Designing a helical minibinder against pseudoazurin

Pseudoazurin is a small bacterial copper protein that carries electrons. The site considered here, on the protein from Alphaproteobacteria, is built mostly from loops, in which prolines, glycines and nonpolar side chains mix with polar and basic groups. A binder must displace water from this mixed surface while leaving its polar groups either solvated or paired.

Target sequence: MFKTVSAALVAMLVFAGQASAADHVVEMLNRGSNGQPMQFEPAFLKIEPGDTVTFKSVQPGHNVISIDGMMPDGAKPFKSQVSKDFTITFERSGVYGYKCLPHYGMGMVGVIQVGDDTSNLEAAKGVRAPGRAGALFKELFGQVSG

Starting binder, 75 residues: DLSYEEKLEVMETMFESIMPFIEGPPDEVGLEDAEEMIELFEEEFGNNENPRIRRRTRRRVRRLRRRLRRVRRRR

In silico complex, binder last:
């Protein structure tokens, strides 16, 4: 008696047993597709723990820096060099706020939600931000889903 | 591998973004963030090989630090 397992069934089992991290890109732009100057695009991104984000230096003059108080407890801060691509893997669930330091006052900020644990959201909202960044963070934190 | 013109544009854009951050109401200025921004600006451009960029950067850094000192005195 010979049993044959369909290729579709084997493929489904393989995918279920081989969950893998996704790779994401956030572009650092002098002008976003929305017409606004100095943008991370997308400015809001939801990912899963273990996923990787590459901040791509499309034009020079931008970096990415985590904002103290806008990270879950135990997360390591990050800071890239100006005008360089930067790749980071997010292991810890939570809400991460970040900035382009040179253009922070102009509102060049973003938010990454990692997983579904948003327990640090209210603390993140409590961090003061300069100029246009404050209003933009309010909008971006409003996109967090829990 | 930035050209002189590109370096100048990046420098001017950074200066324009830093000034409103520092000159906002004092309770909106993070003293540590403001100092970090000034240090980054100085590190990126303050020792530039082009003397015109270097001198302009150092002048702007002095202006930013004077403003930050005034903000600190009022806190």
């Amino acid at each position: 008696m010979f049993k044959t397992v369909s290729a579709a069934l084997v493929a489904m089992l393989v995918f279920a047993g081989q969950a893998s991290a996704a790779d994401h890109v956030v572009e650092m732009l002098n002008r976003g597709s929305n017409g606004q100057p100095m943008q991370f695009e997308p400015a809001f991104l939801k990912i899963e723990p273990g996923d990787t984000v590459t901040f791509k230096s499309v034009q020079p003059g931008h970096n990415v820096i985590s904002i103290d108080g806008m990270m879950p407890d135990g997360a390591k801060p990050f800071k890239s060099q100006v005008s360089k691509d930067f790749t980071i893997t997010f292991e810890r669930s939570g809400v991460y706020g970040y900035k382009c330091l040179p253009h922070y006052g102009m509102g060049m900020v973003g938010v990454i939600q990692v997983g579904d644990d948003t327990s640090n959201l209210e603390a993140a909202k409590g961090v003061r931000a300069p100029g246009r960044a404050g209003a933009l963070f309010k909008e971006l934190f409003g996109q967090v889903s829990g | 591998d930035l050209s002189y013109e590109e370096k100048l544009e990046v420098m001017e854009t950074m200066f324009e973004s830093i000034m409103p951050f520092i000159e906002g109401p004092p309770d909106e200025v993070g003293l540590e963030d403001a100092e970090e921004m000034i240090e980054l600006f100085e590190e990126e451009f303050g020792n530039n090989e082009n003397p015109r960029i270097r001198r302009r950067t150092r002048r702007r850094v002095r202006r930013l630090r004077r403003r930050l000192r005034r903000v600190r005195r009022r806190r």

All structures and outcomes described here are computed, from predictions assessed at the interface, and none is measured. Each candidate is made from the running best and compared with it. Substitutions are always in the binder.

Candidate 1. S17L+E44Y places larger, less polar side chains in helices 1 and 2. The starting design has no reliable placement on the target, so the old residues have no assignable contacts. The candidate is a poorer predicted binder, and the start remains the running best. Its placement is also uncertain, leaving no contacts to explain the difference.

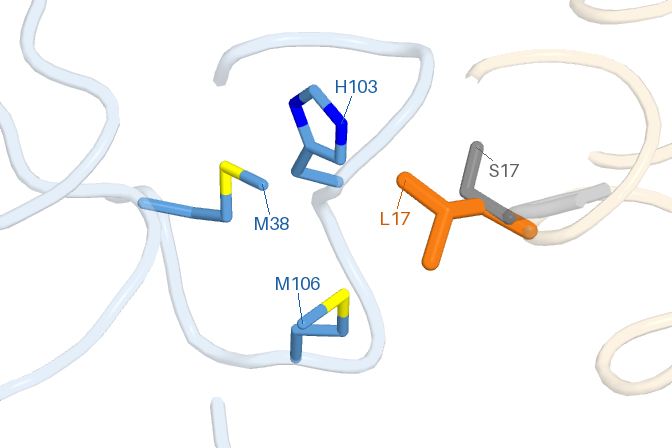
S17L is shown with the old side chain in gray, the new one in orange, and target residues M38, H103 and M106 in blue. Each close-up shows one of several predicted models, with close polar atoms joined by dashes; the description keeps to bonds found in a majority of the models.

Candidate 2. G30D replaces a loop glycine, whose contacts are likewise undefined, with aspartate. Predicted affinity increases greatly, and this becomes the running best. D30 makes no lasting contact with the target, so the effect is probably indirect. Aspartate allows fewer backbone conformations than glycine and may help the loop hold the helices in a suitable arrangement.

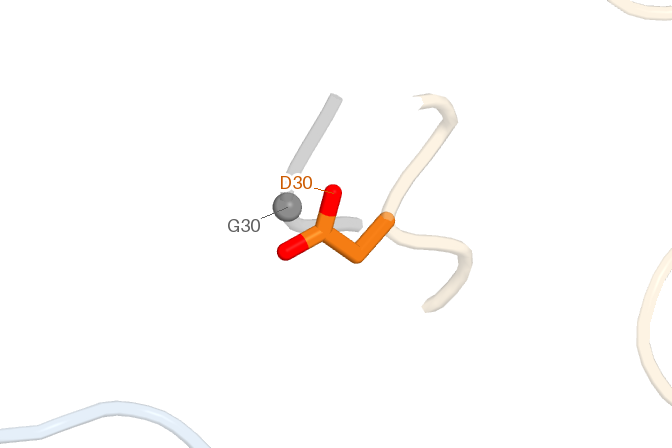
G30D is shown with no target residue near enough to draw.

Candidate 3. M37L+E44Y alters helix 2, where M37 rests against target L101 and E44 against target V82. The modelled interaction gets much weaker, and the pair is dropped. L37 meets target L101 and P102, Y44 keeps V82 and hydrogen-bonds to target S83, and binder S17 gains contacts with target P102 and M106. However, binder L40 loses target L101, and binder D33 loses target Y104. The new contacts may come at the cost of a better overall fit.

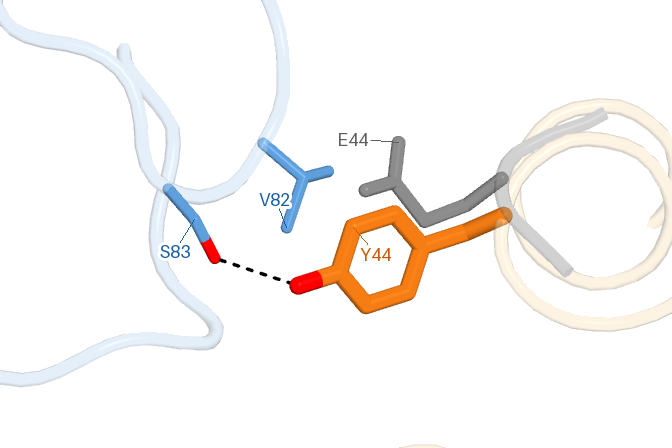
E44Y is shown with target V82 and S83.

Candidate 4. F21L+L40Q changes a helix 1 ring that covers target G105 and P130, and a helix 2 leucine seated against target V82, L101 and P102. Predicted affinity decreases sharply, and the binder can no longer be placed reliably. Leucine offers less flat surface than phenylalanine, and glutamine brings an amide into nonpolar surroundings. Either could be responsible.

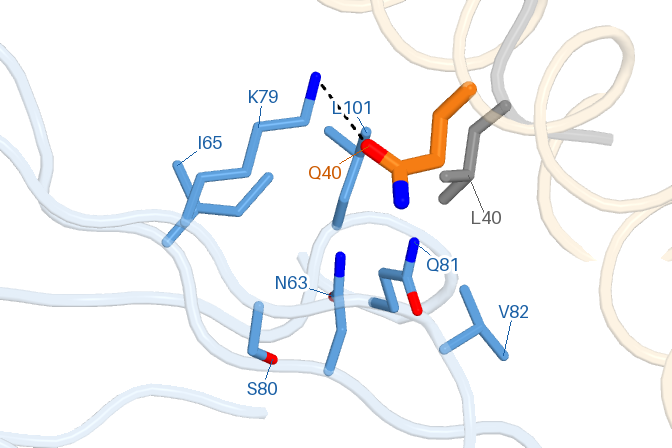
L40Q is shown with target residues including N63, V82 and L101.

Candidate 5. V29E puts a charge on a loop residue that has no consistent target contact. It is predicted to destabilize the complex severely, and no dependable binding mode remains. The contacts do not explain this, although a further acid among binder D27, E28 and D30 might disturb the loop.

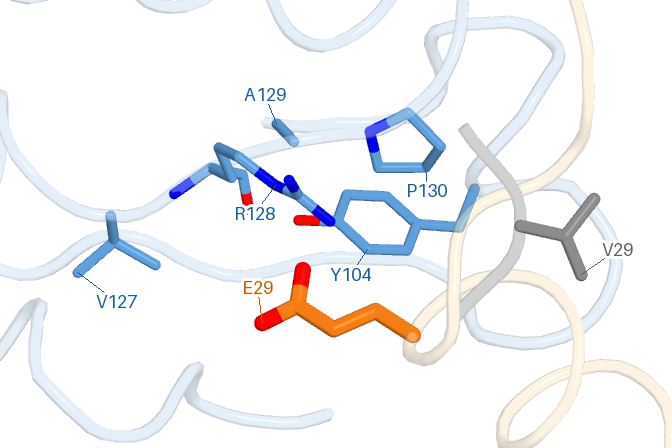
V29E is shown with target Y104 and V127 to P130.

Candidate 6. V10R+M37H replaces a helix 1 valine lying against target P60 and G61, and the methionine against target L101. The result is a far poorer predicted binder, with an uncertain position on the target. Both substitutions put polar groups at nonpolar contacts, where shedding water is probably costly, but their effects cannot be separated.

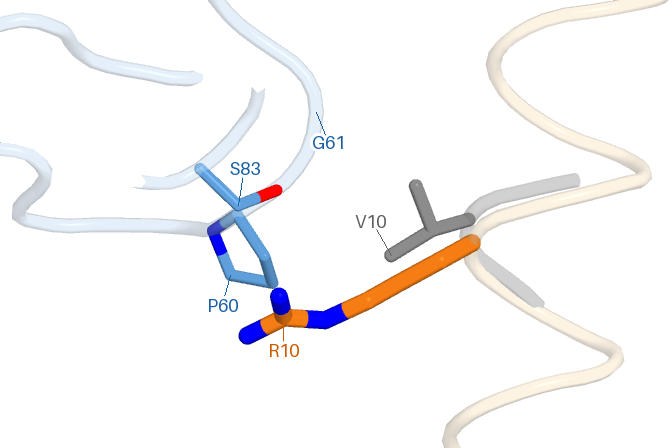
V10R is shown with target P60, G61 and S83.

Candidate 7. E28R+E36R reverses two charges. Loop residue E28 grazes target P130, while E36 in helix 2 forms a salt bridge with target K79 and touches L101. The modelled interaction becomes far weaker, and its geometry unreliable. Repulsion between the arginines and basic target residues such as K79 and R128 is a plausible cause.

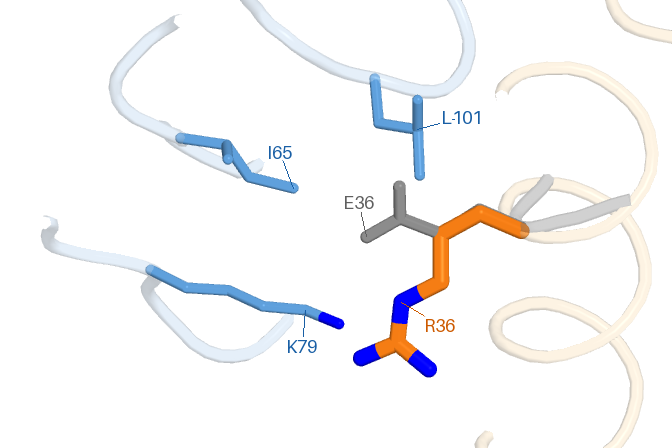
E36R is shown with target I65, K79 and L101.

Candidate 8. L40F enlarges the leucine that sits against target V82, L101 and P102. Predicted affinity decreases steeply, and the binder loses its defined placement. Since phenylalanine is also hydrophobic, this single substitution suggests that size and shape matter here, with a rigid ring fitting less well than a branched chain.

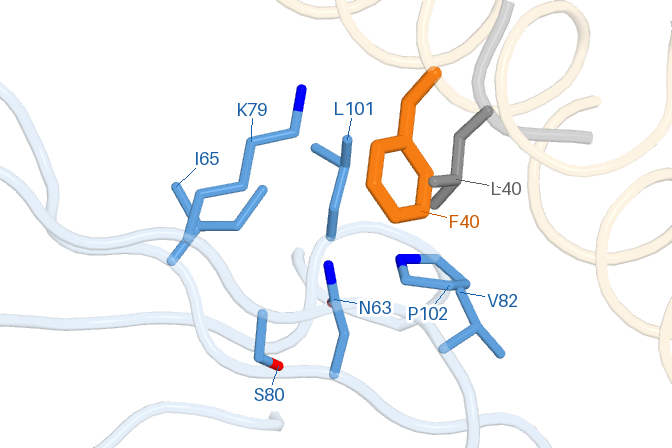
L40F is shown with target residues including V82, L101 and P102.

Candidate 9. S17A+E35R removes a helix 1 hydroxyl lying lightly against target P102, H103 and M106, and reverses a helix 2 charge that has no regular target partner. The pair is predicted to stabilize the complex and joins G30D in the running best. A17 keeps the same light contacts, R35 makes no steady ones, and binder E36 loses its contacts with target K79 and L101. Alanine may help by favoring the helix and being easier to bury, though R35 could contribute within the binder.

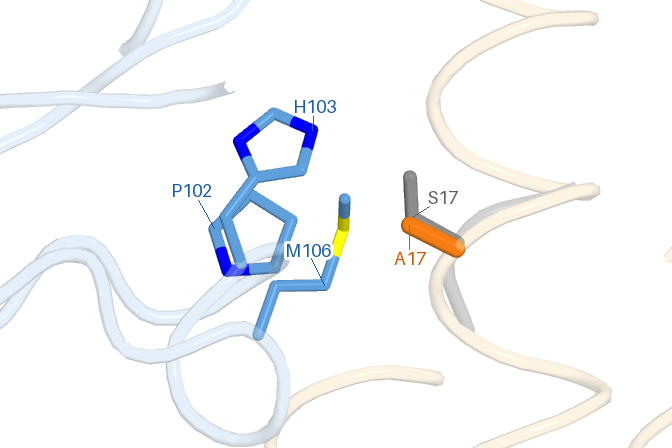
S17A is shown with target P102, H103 and M106.

Candidate 10. E28I+M37W changes the glutamate that skims target R128, P130 and G131, and the methionine on target L101. This is a much poorer predicted binder, without a trustworthy bound structure. Tryptophan may be too bulky where flexible methionine fits, and the loop also loses an acid near a target arginine.

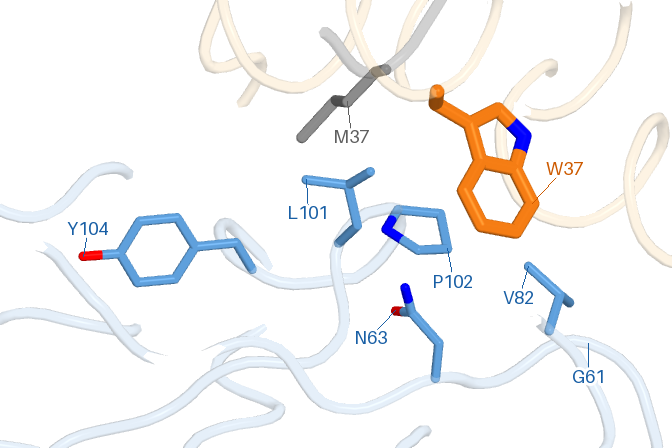
M37W is shown with target residues including L101, P102 and Y104.

Candidate 11. F21S+E28D removes the ring covering target G105 and P130 and shortens the glutamate near target R128, P130 and G131. The modelled interaction weakens greatly. Neither new residue holds a target contact, binder L40 and E44 lose target P102 and V82 respectively, and binder D33 moves from target Y104 to L101. These wider changes suggest that F21 helps seat the whole binder, though E28D may share in the effect.

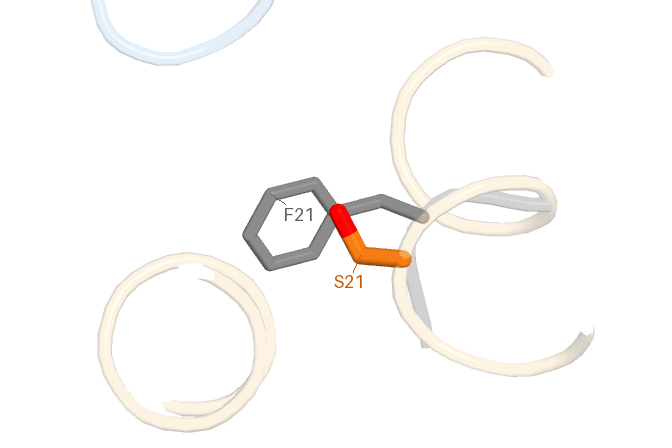
F21S is shown with no target residue near enough to draw.

Candidate 12. L40F is made in the design that now carries S17A+E35R, where the leucine still meets target V82, L101 and P102. It is predicted to destabilize the complex strongly, and the placement becomes uncertain. The same result on two backgrounds supports a steric limit at this position.

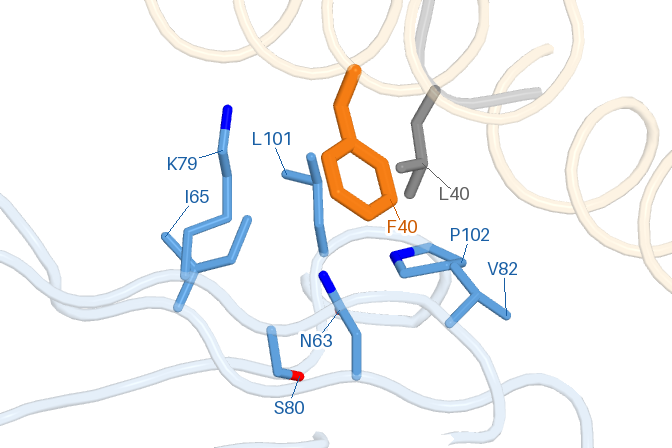
L40F is shown among target residues including N63, V82, L101 and P102.

Candidate 13. F21K+E28K puts lysines in place of the ring on target G105 and P130 and the acid beside target R128, P130 and G131. Predicted affinity decreases by a wide margin, and no reliable contacts can be read. The pair probably both removes a nonpolar contact and brings like charges close to target R128.

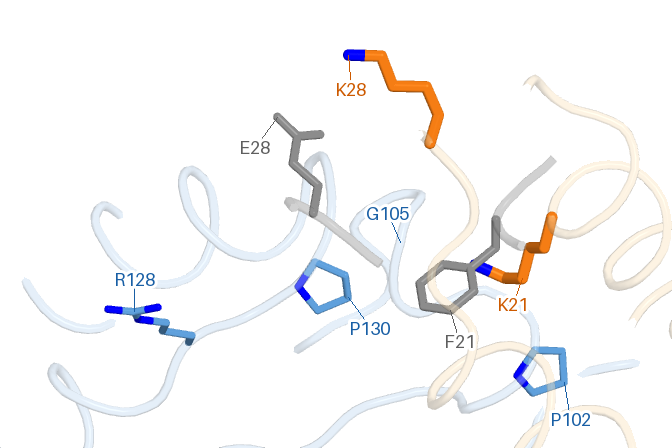
F21K+E28K is shown with target P102, G105, R128 and P130.

Candidate 14. L2Q+L40Y replaces a leucine near the binder's N terminus, which leans on target P60, and the leucine against target V82, L101 and P102. The candidate is a far poorer predicted binder and has no settled orientation. Tyrosine probably meets the same difficulty as phenylalanine at position 40, so the cost of L2Q is unknown.

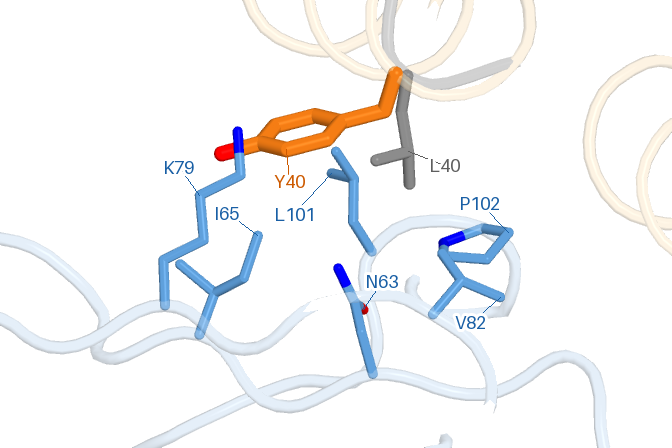
L40Y is shown with target residues including V82, L101 and P102.

Candidate 15. E6Q+M11I changes two helix 1 residues, neither in steady contact with the target. The modelled interaction gets stronger, and both are carried into the running best. Q6 just reaches target P60, while I11 stays out of contact. Binder M14 gains target G61, and binder E28 hydrogen-bonds to the backbone of target G131, although binder D33 leaves target Y104. A small adjustment in the seating of helix 1, from either substitution, could account for this.

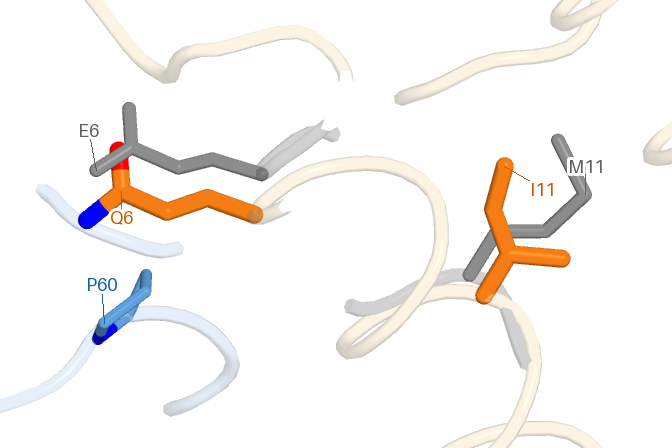
E6Q+M11I is shown with target P60.

Candidate 16. E28D+E36D shortens two acids, the first bonded to the backbone of target G131 and the second grazing target L101. Predicted affinity is essentially unchanged, and the running best stays. D28 only brushes target P130 and G131, and D36 still grazes L101. Binder M14 loses target G61, while binder L2 and D33 gain target S83 and Y104. Charge may matter more than length at these positions, which also points to F21S as the main cost in candidate 11.

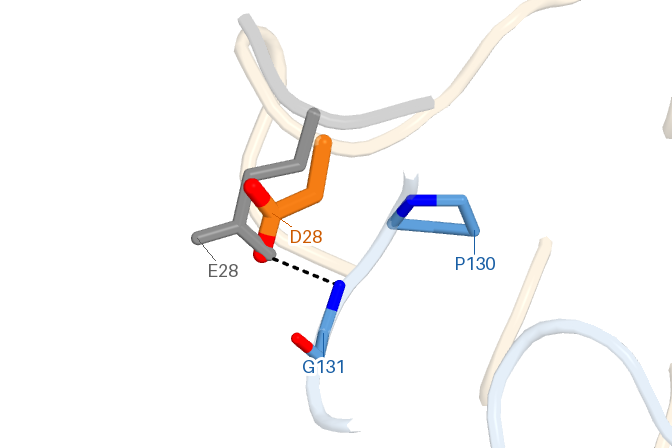
E28D is shown with target P130 and G131.

Candidate 17. D27E+R63Q lengthens a loop residue whose backbone hydrogen-bonds to target R128, and neutralizes a helix 3 arginine with no regular target contact. Predicted affinity decreases. E27 now touches R128 only lightly, and Q63 remains out of contact. Binder E28 loses its bond to target G131, and binder M14 loses target G61 and V82. Aspartate may better support the loop's shape, though R63Q cannot be excluded.

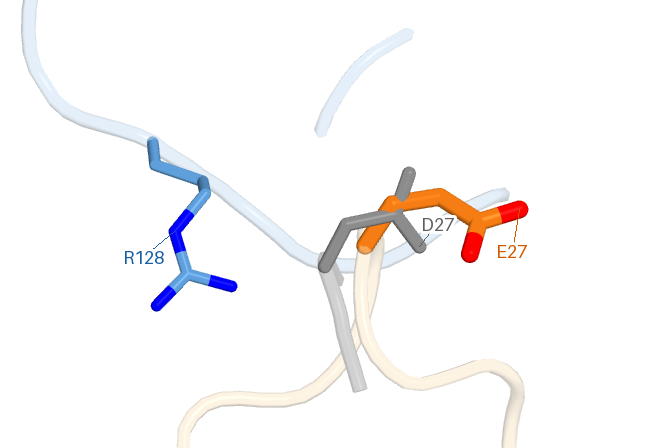
D27E is shown with target R128.

Candidate 18. M19K introduces a charge at a helix 1 position that has no lasting target contact. It is predicted to destabilize the complex greatly. K19 has no target partner either, yet binder M14 loses target G61 and binder E28 loses its bond to target G131, while binder D33 regains target Y104. Methionine may support the binder's own packing, but the interface contacts alone do not explain so large an effect.

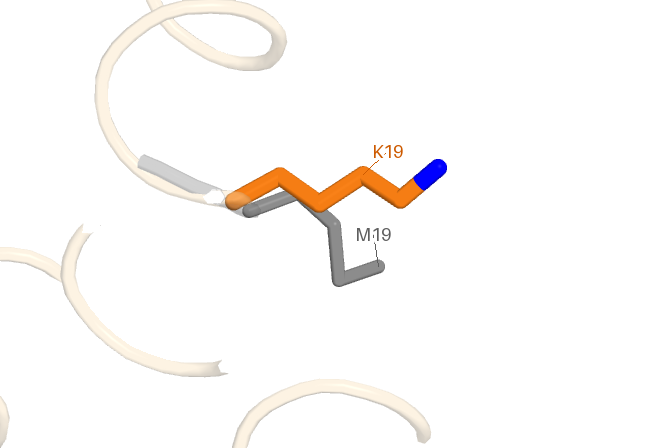
M19K is shown with no target residue near enough to draw.

Candidate 19. E9N+V29E removes an acid from helix 1 and adds one to the loop, at positions without consistent target contacts. The modelled interaction gets weaker, and the pair is not kept. N9 stays out of contact, while binder D27, E29 and D30 all form salt bridges with target R128, and binder E28 loses its bond to target G131. Surface salt bridges often yield little net energy, and, as in candidate 5, replacing the valine may unsettle the loop.

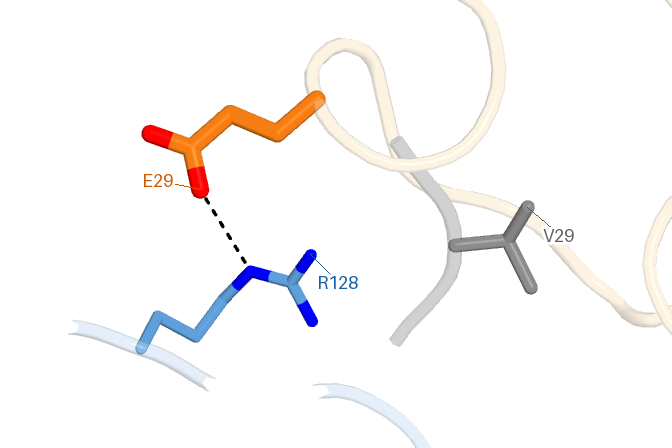
V29E is shown with target R128.

The best design overall is candidate 15, which carries E6Q+M11I+S17A+G30D+E35R. It is a far better predicted binder than the start, and its interface is modelled with confidence.

Final sequence: DLSYEQKLEVIETMFEAIMPFIEGPPDEVDLEDAREMIELFEEEFGNNENPRIRRRTRRRVRRLRRRLRRVRRRR

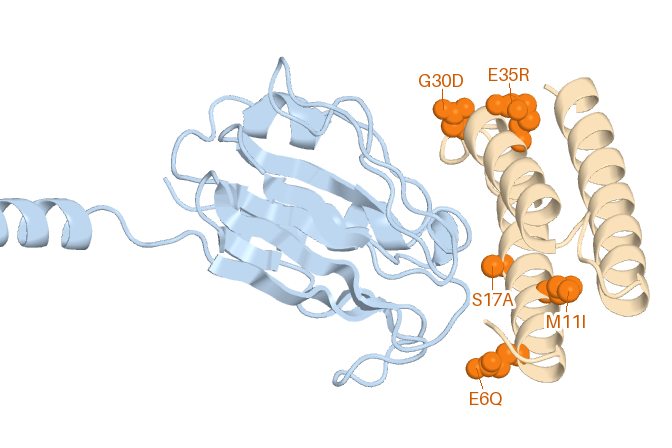
The final complex is shown with the target in pale blue, the binder in pale orange, and side chains that differ from the start as orange spheres.

Against this target, the predictions favor a closely fitted nonpolar face across two helices. Binder L2 and V10 cover target P60, V10 and M14 meet target G61, and M14 extends to target V82 and P102. Binder F21 lies over target G105 and P130. On helix 2, M37 meets target L101, E44 meets target V82, and L40 sits against V82, L101 and P102. The clearest preference is for leucine over an aromatic ring at position 40. Valine at 10, phenylalanine at 21 and methionine at 37 also appear favored, as does a small residue at 17, though this evidence comes from paired substitutions.

Around that face, the predictions favor acidic binder residues near the target's basic ones. D33 pairs with target K99, the backbone of D27 bonds to target R128, and E28 bonds to the backbone of target G131, with aspartate tolerated at 28 and 36. Residues without steady target contacts matter too, and the models favor keeping M19, V29 and D30. They disfavor polar or oversized side chains on the nonpolar face, positive charge near target R128, and an extra loop acid at position 29, even when it adds salt bridges.